A serine at the start of a helix marks this site on the carrier domain of enniatin synthetase from Fusarium oxysporum. Around it lie exposed hydrophobic side chains, asparagines and, farther off, an arginine and a lysine. The binder is an antibody Fv. None of its variants has been made or tested, so all structures and binding effects here are predictions.

Target sequence: SSGTDTETKLESIWITSLDLEPGSANMSATFFEMGGNSIIAIKMVNMARSNGIELKVSDIYQNPTLAGLKAIVIGTS

Starting design: VH: QITLKESGPTLVKPTQTLTLTCTFSGFSLTTGGVEISWIRQPPGKALEWLALIDWNDKKYNNPSLKSRLTVTKDTSKNQVVLTMTNMDPVDTATYYCARGIPGFVFGYWGQGTLVTVSS VL: DIQMTQSPSSLSTSVGDRVTITCRASQGILDLLAWYQQKPGKAPKLLIYEADSLRSGVASRFSGSGSGTDFTFTISSLQPEDVATYFCQQNYSEPPTFGQGTKLEIK

Modelled complex:
Amino acid sequence: SSGTDTETKLESIWITSLDLEPGSANMSATFFEMGGNSIIAIKMVNMARSNGIELKVSDIYQNPTLAGLKAIVIGTS
Amino acid sequence: QITLKESGPTLVKPTQTLTLTCTFSGFSLTTGGVEISWIRQPPGKALEWLALIDWNDKKYNNPSLKSRLTVTKDTSKNQVVLTMTNMDPVDTATYYCARGIPGFVFGYWGQGTLVTVSS
Amino acid sequence: DIQMTQSPSSLSTSVGDRVTITCRASQGILDLLAWYQQKPGKAPKLLIYEADSLRSGVASRFSGSGSGTDFTFTISSLQPEDVATYFCQQNYSEPPTFGQGTKLEIK
């Protein structure tokens, strides 16, 4: 998929894993501010893999914003 | 300096309830992303993850223990408490509290406390 | 639960030797695997996370590799202070699960 498609998938995964309202993604809020924890991080990584996106749990903790994660997955694809 | 220490009884009789306290320093359980887990190790056997409580008061128990576990926290005292009901000799183990770095990677451990369950 | 199977269960070797320990997961876990060292009477010490990432402060003679189901832990040149039990742990799914360990001794 394209980088835009990957970013769109990642945003959907973020919303779904954190149980957020559609269209509510905040690019600068942290995973933790949005209620994330180790359980949710594992779910997010699993969903990313199911969608062909390489993401590590450490990526989420080191780059905890949606913007930061989008940059990571684009840089690795 | 991050430290954790387990305290509580070292001998428990079958059917009794075990209560263990983890007292920690060098961090706060009010900080986003911070989690404390309880993990046990029967003598000579593999470690077994028991339960987790996070900064947002979310709680997760190992399903294999069928709700025998309750975990609570007192952030003002830097403490996490594990309660385990209906103890049995097979529950004899060293019990640890541990802090993740992150995602179930346990970088900080208490020294552990051996709990023996016998009549 | 994902089962973690280590081999060998024990080994005895000489100072300076290369040590290899393997860990197999019962299903794919990506690279979400950690390696711990545990000395008698002590808590585990995290050495490696995400299969191949060395924790800050851990000696460079320790390394890990692998992904999916098959993982390897290596000590490039065994030192006397490395006598311990080593075990793997997956953090791919809840509950996280641990291998039974490999007891390492020096001849």

Binder residues are labelled heavy or light and numbered sequentially along each chain, not by an antibody scheme; other residues belong to the target. Each variant is built on and compared with the working design, the best one so far.

## Variant 1: heavy F104L

Heavy F104L changes a CDR-H3 phenylalanine that rests against target I39 and I42. Following this mutation, predicted binding is enhanced. The leucine keeps both contacts, reaches S38 and hydrogen bonds to it through the backbone. A branched aliphatic side chain probably fits against the isoleucines better than a flat ring. Heavy F104L enters the working design.

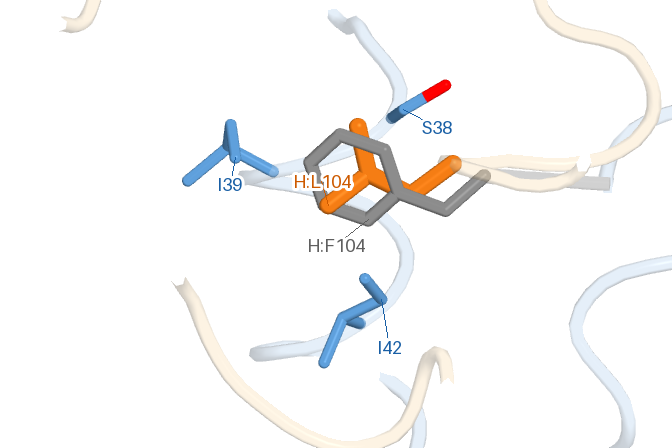
Heavy F104L with target S38, I39 and I42, showing the old side chain in gray, the new one in orange and target residues in blue. Each close-up shows one of several predicted models, with close polar atoms joined by dashes; only those that persist from model to model count as bonds in the text.

## Variant 2: heavy E35G

Heavy E35G removes a CDR-H1 side chain that lies against S38 and hydrogen bonds to its hydroxyl and backbone. For this variant, the computed affinity declines. Glycine makes no lasting contact, and heavy L104 loses its bond to S38, although heavy L52 now meets I39. Leaving the serine less covered is the likely cost, and the glutamate stays.

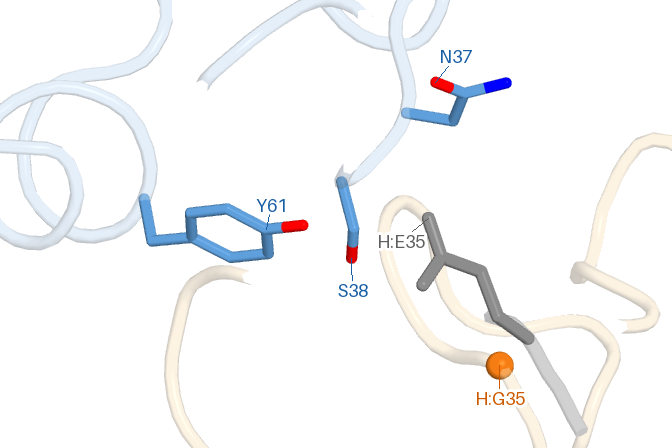
Heavy E35G with target N37, S38 and Y61.

## Variant 3: heavy G103V, light D31Y

Heavy G103V enlarges a CDR-H3 glycine that grazes S38, V57 and Y61, while light D31Y replaces the CDR-L1 salt bridge partner of K56. With both mutations, the Fv is predicted to bind more weakly. The valine presses against S38, I42, V57 and Y61, and the tyrosine touches K56 without pairing with its charge. Heavy L104 loses its S38 bond and I39 contact, and light E50 no longer lies against K56. Crowding, the lost salt bridge or both may be responsible. Neither mutation is kept.

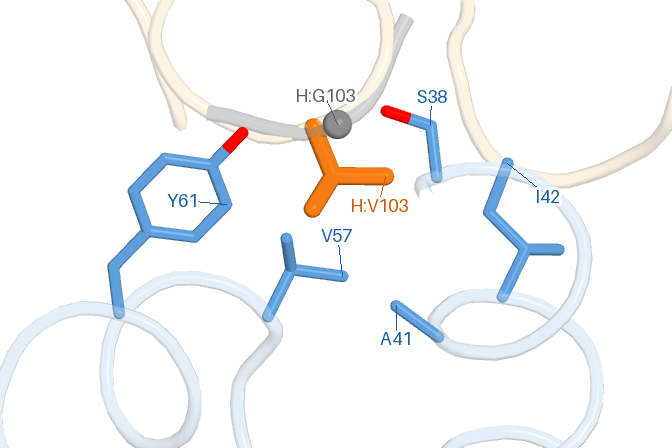
Heavy G103V with target S38, A41, I42, V57 and Y61.

## Variant 4: heavy G103K, light S93W

Heavy G103K changes the same glycine, and light S93W replaces a CDR-L3 serine that just brushes I42. Following these mutations, modelled binding is greatly reduced. No reliable pose emerges, so contacts cannot explain the result. Either bulky side chain might be too large for its place, and both are dropped.

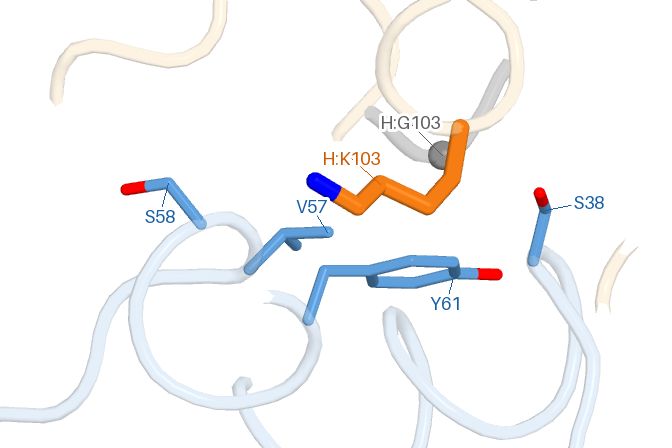
Heavy G103K with target S38, V57, S58 and Y61.

## Variant 5: heavy Y60V

Heavy Y60V replaces a CDR-H2 tyrosine that hydrogen bonds to N37 and leans on I39. For this variant, the predicted affinity holds roughly steady. Valine hardly reaches I39, and hydrogen bonds disappear from heavy D54 to N37, heavy K58 to G35 and heavy L104 to S38, while light Y92 gains one to N46. The lost bonds apparently contribute little or are offset. The working design is unchanged.

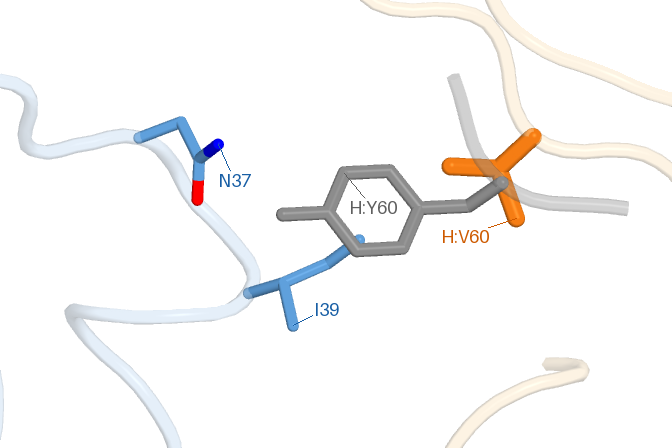
Heavy Y60V with target N37 and I39.

## Variant 6: light Y92N

Light Y92N replaces a CDR-L3 tyrosine that lies against N46. Following this mutation, the Fv is expected to bind more strongly. The asparagine hydrogen bonds to N46, and a compact, neutral amide plausibly suits the target's own amide, since each can both donate and accept. Light Y92N is carried forward.

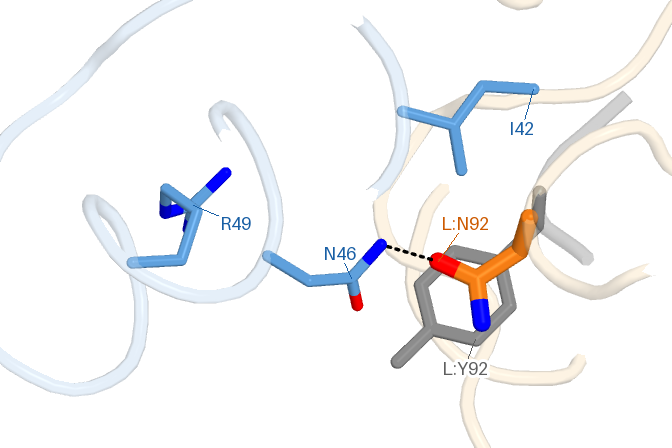
Light Y92N with target I42, N46 and R49.

## Variant 7: light N92F

Light N92F trades that asparagine, with its bond to N46, for a nonpolar ring. After this mutation, computed binding is reduced. Phenylalanine sits against N46 but hydrogen bonds to it only through the backbone. Both aromatic residues rank below asparagine, suggesting that a small polar partner is worth more here than ring contact. Light N92 stays.

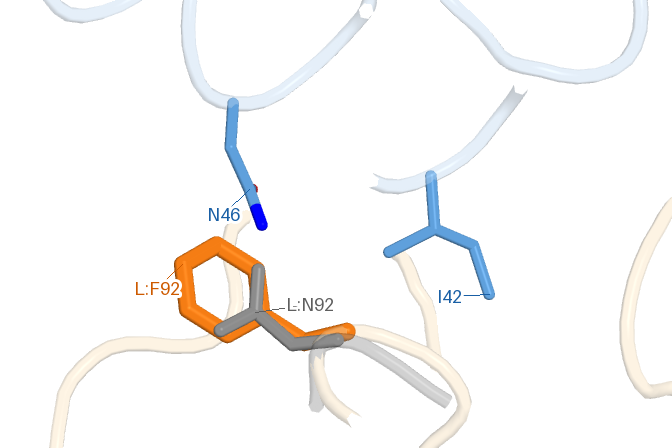
Light N92F with target I42 and N46.

## Variant 8: heavy Y60S, light E50T

Heavy Y60S removes the ring beside N37 and I39. Light E50T shortens a CDR-L2 glutamate that contacts K56 and S58 and hydrogen bonds to the S58 hydroxyl and the backbone of V57 and S58. For this variant, the predicted affinity declines sharply. The complex is too uncertain to interpret. Since heavy position 60 tolerates valine, suspicion falls on losing the glutamate, though that is not tested alone. Both mutations are discarded.

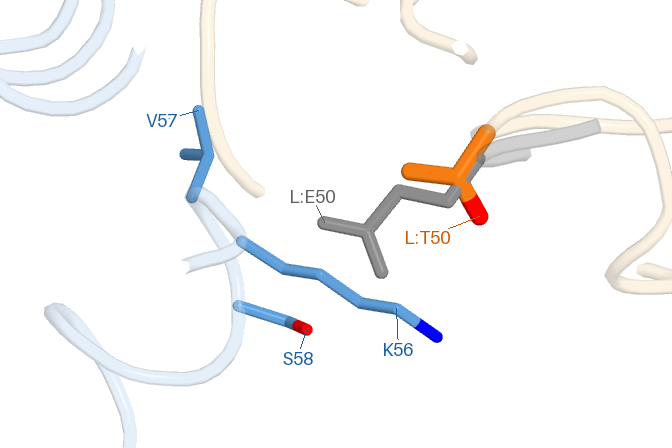
Light E50T with target K56, V57 and S58.

## Variant 9: heavy K58T, light N91K

Heavy K58T replaces a CDR-H2 lysine that hydrogen bonds to the G35 backbone, and light N91K a CDR-L3 asparagine that skims I42. With these mutations, the modelled Fv binds more weakly. The threonine scarcely meets N37, the new lysine lies on I42 and V57, and heavy L104 loses I39. A charge against hydrophobic surface may be costly, as may the missing bond. Neither mutation is kept.

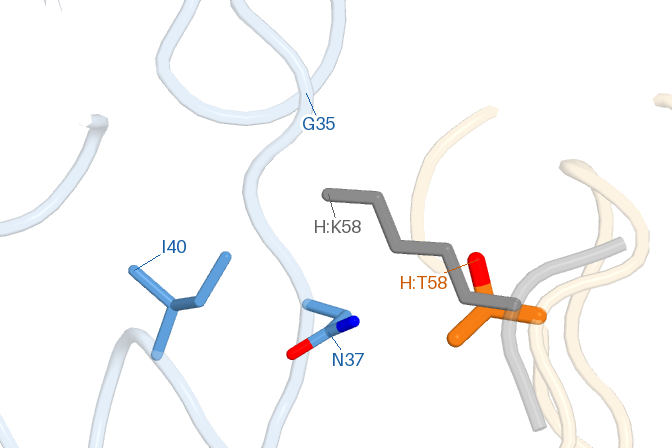
Heavy K58T with target G35, N37 and I40.

## Variant 10: heavy E35Y, heavy P102F

Heavy E35Y replaces the glutamate bonded to S38, and heavy P102F a CDR-H3 proline in marginal contact with V57 and Y61. Following these mutations, predicted binding is enhanced. The tyrosine covers S38 without hydrogen bonding, heavy L104 comes off that serine, and the phenylalanine spreads across V57, S58 and Y61. Added packing probably outweighs the lost bonds, but the credit cannot be divided. Both join the working design.

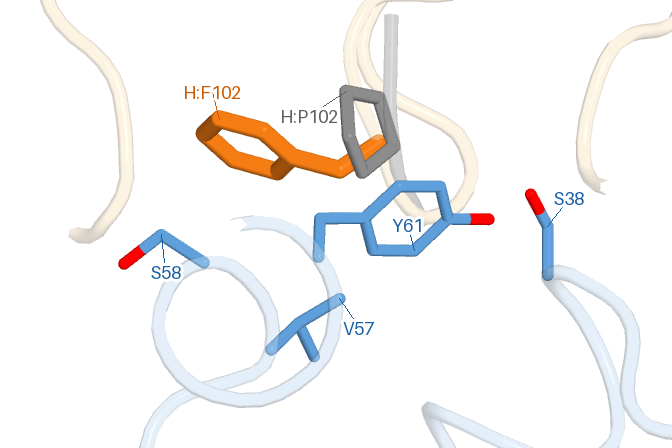
Heavy P102F with target S38, V57, S58 and Y61.

## Variant 11: heavy Y60L

Heavy Y60L replaces the tyrosine that bonds to N37 and touches I39. For this variant, the computed affinity is about level. Leucine keeps the I39 contact, but N37 loses its bonds to both this position and heavy D54. As with valine, those bonds seem dispensable. The working design retains tyrosine.

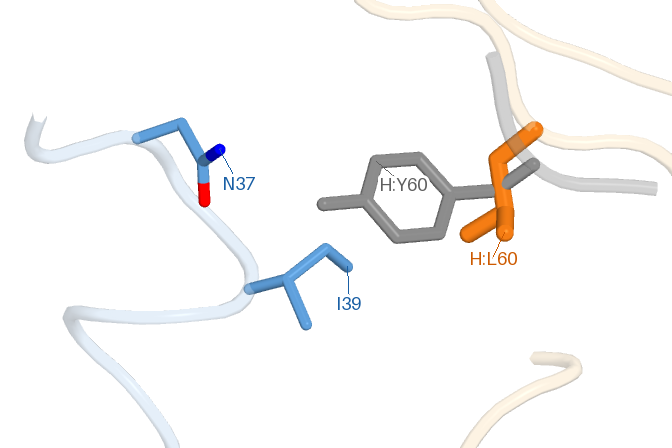
Heavy Y60L with target N37 and I39.

## Variant 12: heavy F102Q

Heavy F102Q puts a polar side chain in place of the ring on V57, S58 and Y61. Following this mutation, the Fv is predicted to bind about as strongly as before. Glutamine covers the same residues, light E50 gains packing against S58, and light D31 loses a salt bridge to R49. Reach may matter more here than aromaticity. Heavy F102 stays.

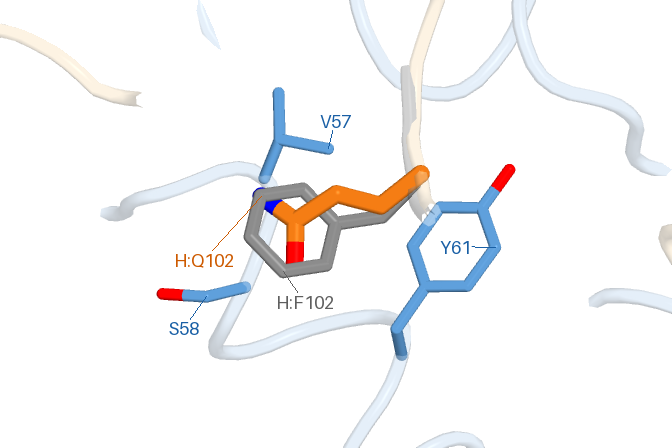
Heavy F102Q with target V57, S58 and Y61.

## Variant 13: heavy F102P, heavy L104T

Heavy F102P restores proline at the position covering V57, S58 and Y61, while heavy L104T replaces the leucine on I39 and I42. After these mutations, modelled binding is reduced. Proline retains only Y61, and threonine still meets both isoleucines. Shorter reach at the first position or less hydrophobic surface at the second could explain the drop. The pair is dropped.

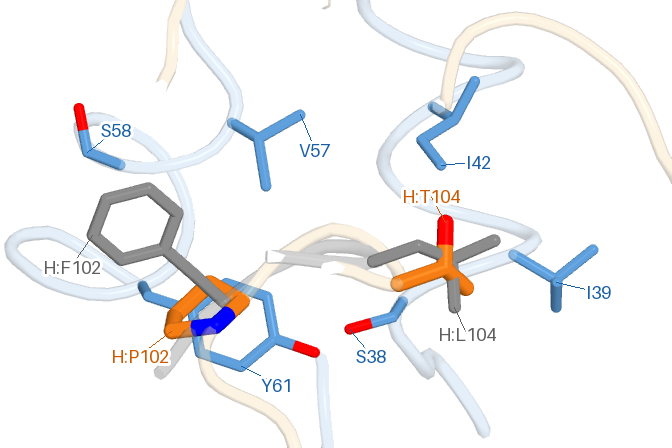
Heavy F102P and heavy L104T with target S38, I39, I42, V57, S58 and Y61.

## Variant 14: light D31E

Light D31E lengthens an aspartate that forms salt bridges with R49 and K56. For this variant, the expected affinity holds steady. Glutamate keeps the R49 bridge and rests against K56, so either acid seems to suit this basic patch. The working design keeps aspartate.

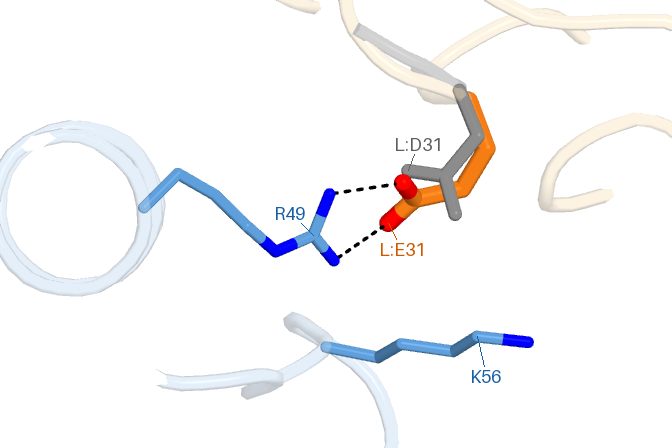
Light D31E with target R49 and K56.

## Variant 15: light N92D

Light N92D turns the amide bonded to N46 into a carboxylate of similar size. Following this mutation, the Fv is predicted to bind more weakly. A hydrogen bond to N46 persists, so the contacts do not explain the loss. Stripping water from a charged group to meet a neutral partner may cost more than it returns. Light N92 stays.

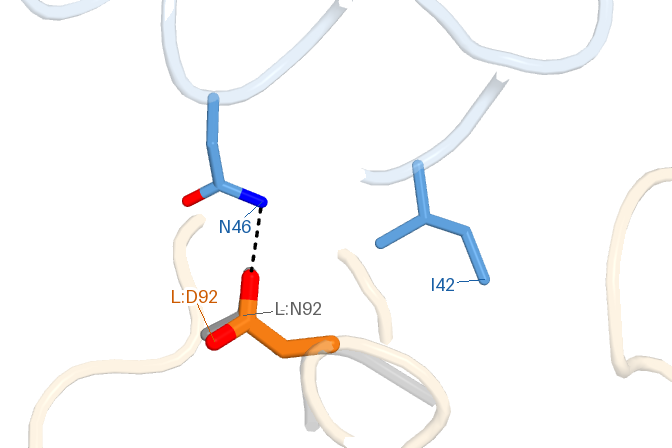
Light N92D with target I42 and N46.

## Variant 16: heavy Y35R

Heavy Y35R puts arginine in place of the tyrosine covering S38. Following this mutation, computed binding is greatly reduced, and no trustworthy pose remains. Since glutamate and tyrosine are both accommodated here, a long, positively charged side chain is probably hard to bury beside the serine. The mutation is not kept.

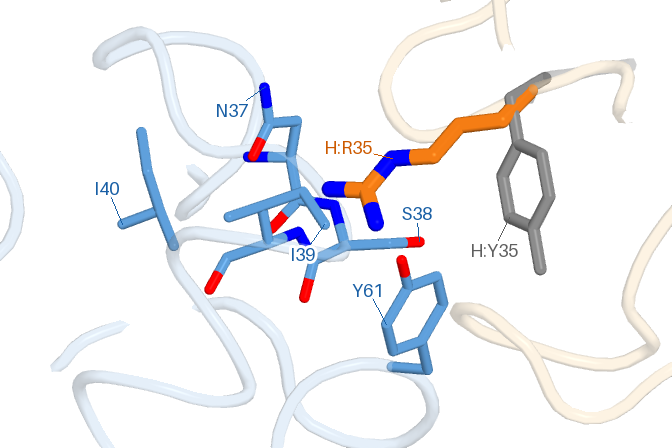
Heavy Y35R, laid onto the earlier design's pose, with target N37, S38, I39, I40 and Y61.

## What the predictions favor

The best design overall is variant 10, which carries heavy E35Y, heavy P102F, heavy F104L and light Y92N. It is predicted to bind far better than the start, with a confidently modelled interface.

Final design: VH: QITLKESGPTLVKPTQTLTLTCTFSGFSLTTGGVYISWIRQPPGKALEWLALIDWNDKKYNNPSLKSRLTVTKDTSKNQVVLTMTNMDPVDTATYYCARGIFGLVFGYWGQGTLVTVSS VL: DIQMTQSPSSLSTSVGDRVTITCRASQGILDLLAWYQQKPGKAPKLLIYEADSLRSGVASRFSGSGSGTDFTFTISSLQPEDVATYFCQQNNSEPPTFGQGTKLEIK

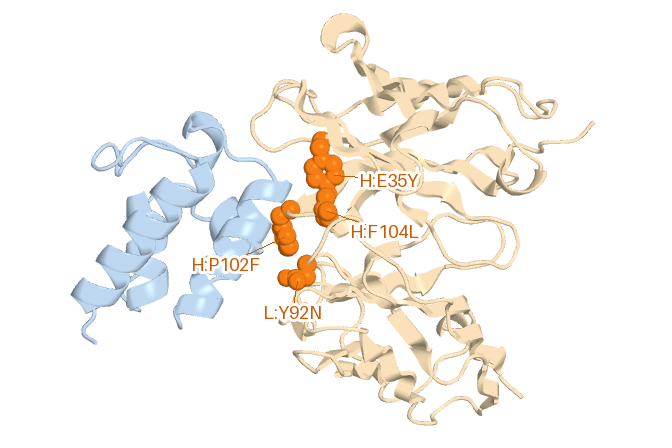
The final complex, with the target in pale blue, the binder in pale orange and side chains that differ from the start as orange spheres.

The predictions favor a binder that covers S38 and the hydrophobic surface nearby. Leucine at heavy 104 suits I39 and I42 better than phenylalanine does. Tyrosine at heavy 35 is favored together with a residue at heavy 102 that spans V57, S58 and Y61, whether phenylalanine or glutamine. Heavy 103, whose backbone bonds to S38, is probably best left as glycine.

The light chain supplies polar partners: a neutral amide at light 92 for N46, either acid at light 31 for the R49 and K56 patch, and probably glutamate at light 50 for the backbone of V57 and S58. Heavy 60 is more permissive, accepting tyrosine, valine or leucine.

The predictions disfavor glycine or arginine at heavy 35, and an aromatic ring or aspartate at light 92. Larger residues at heavy 103, threonine at heavy 104 or light 50, lysine at light 91 and tryptophan at light 93 also merit caution, though each appears only alongside another mutation.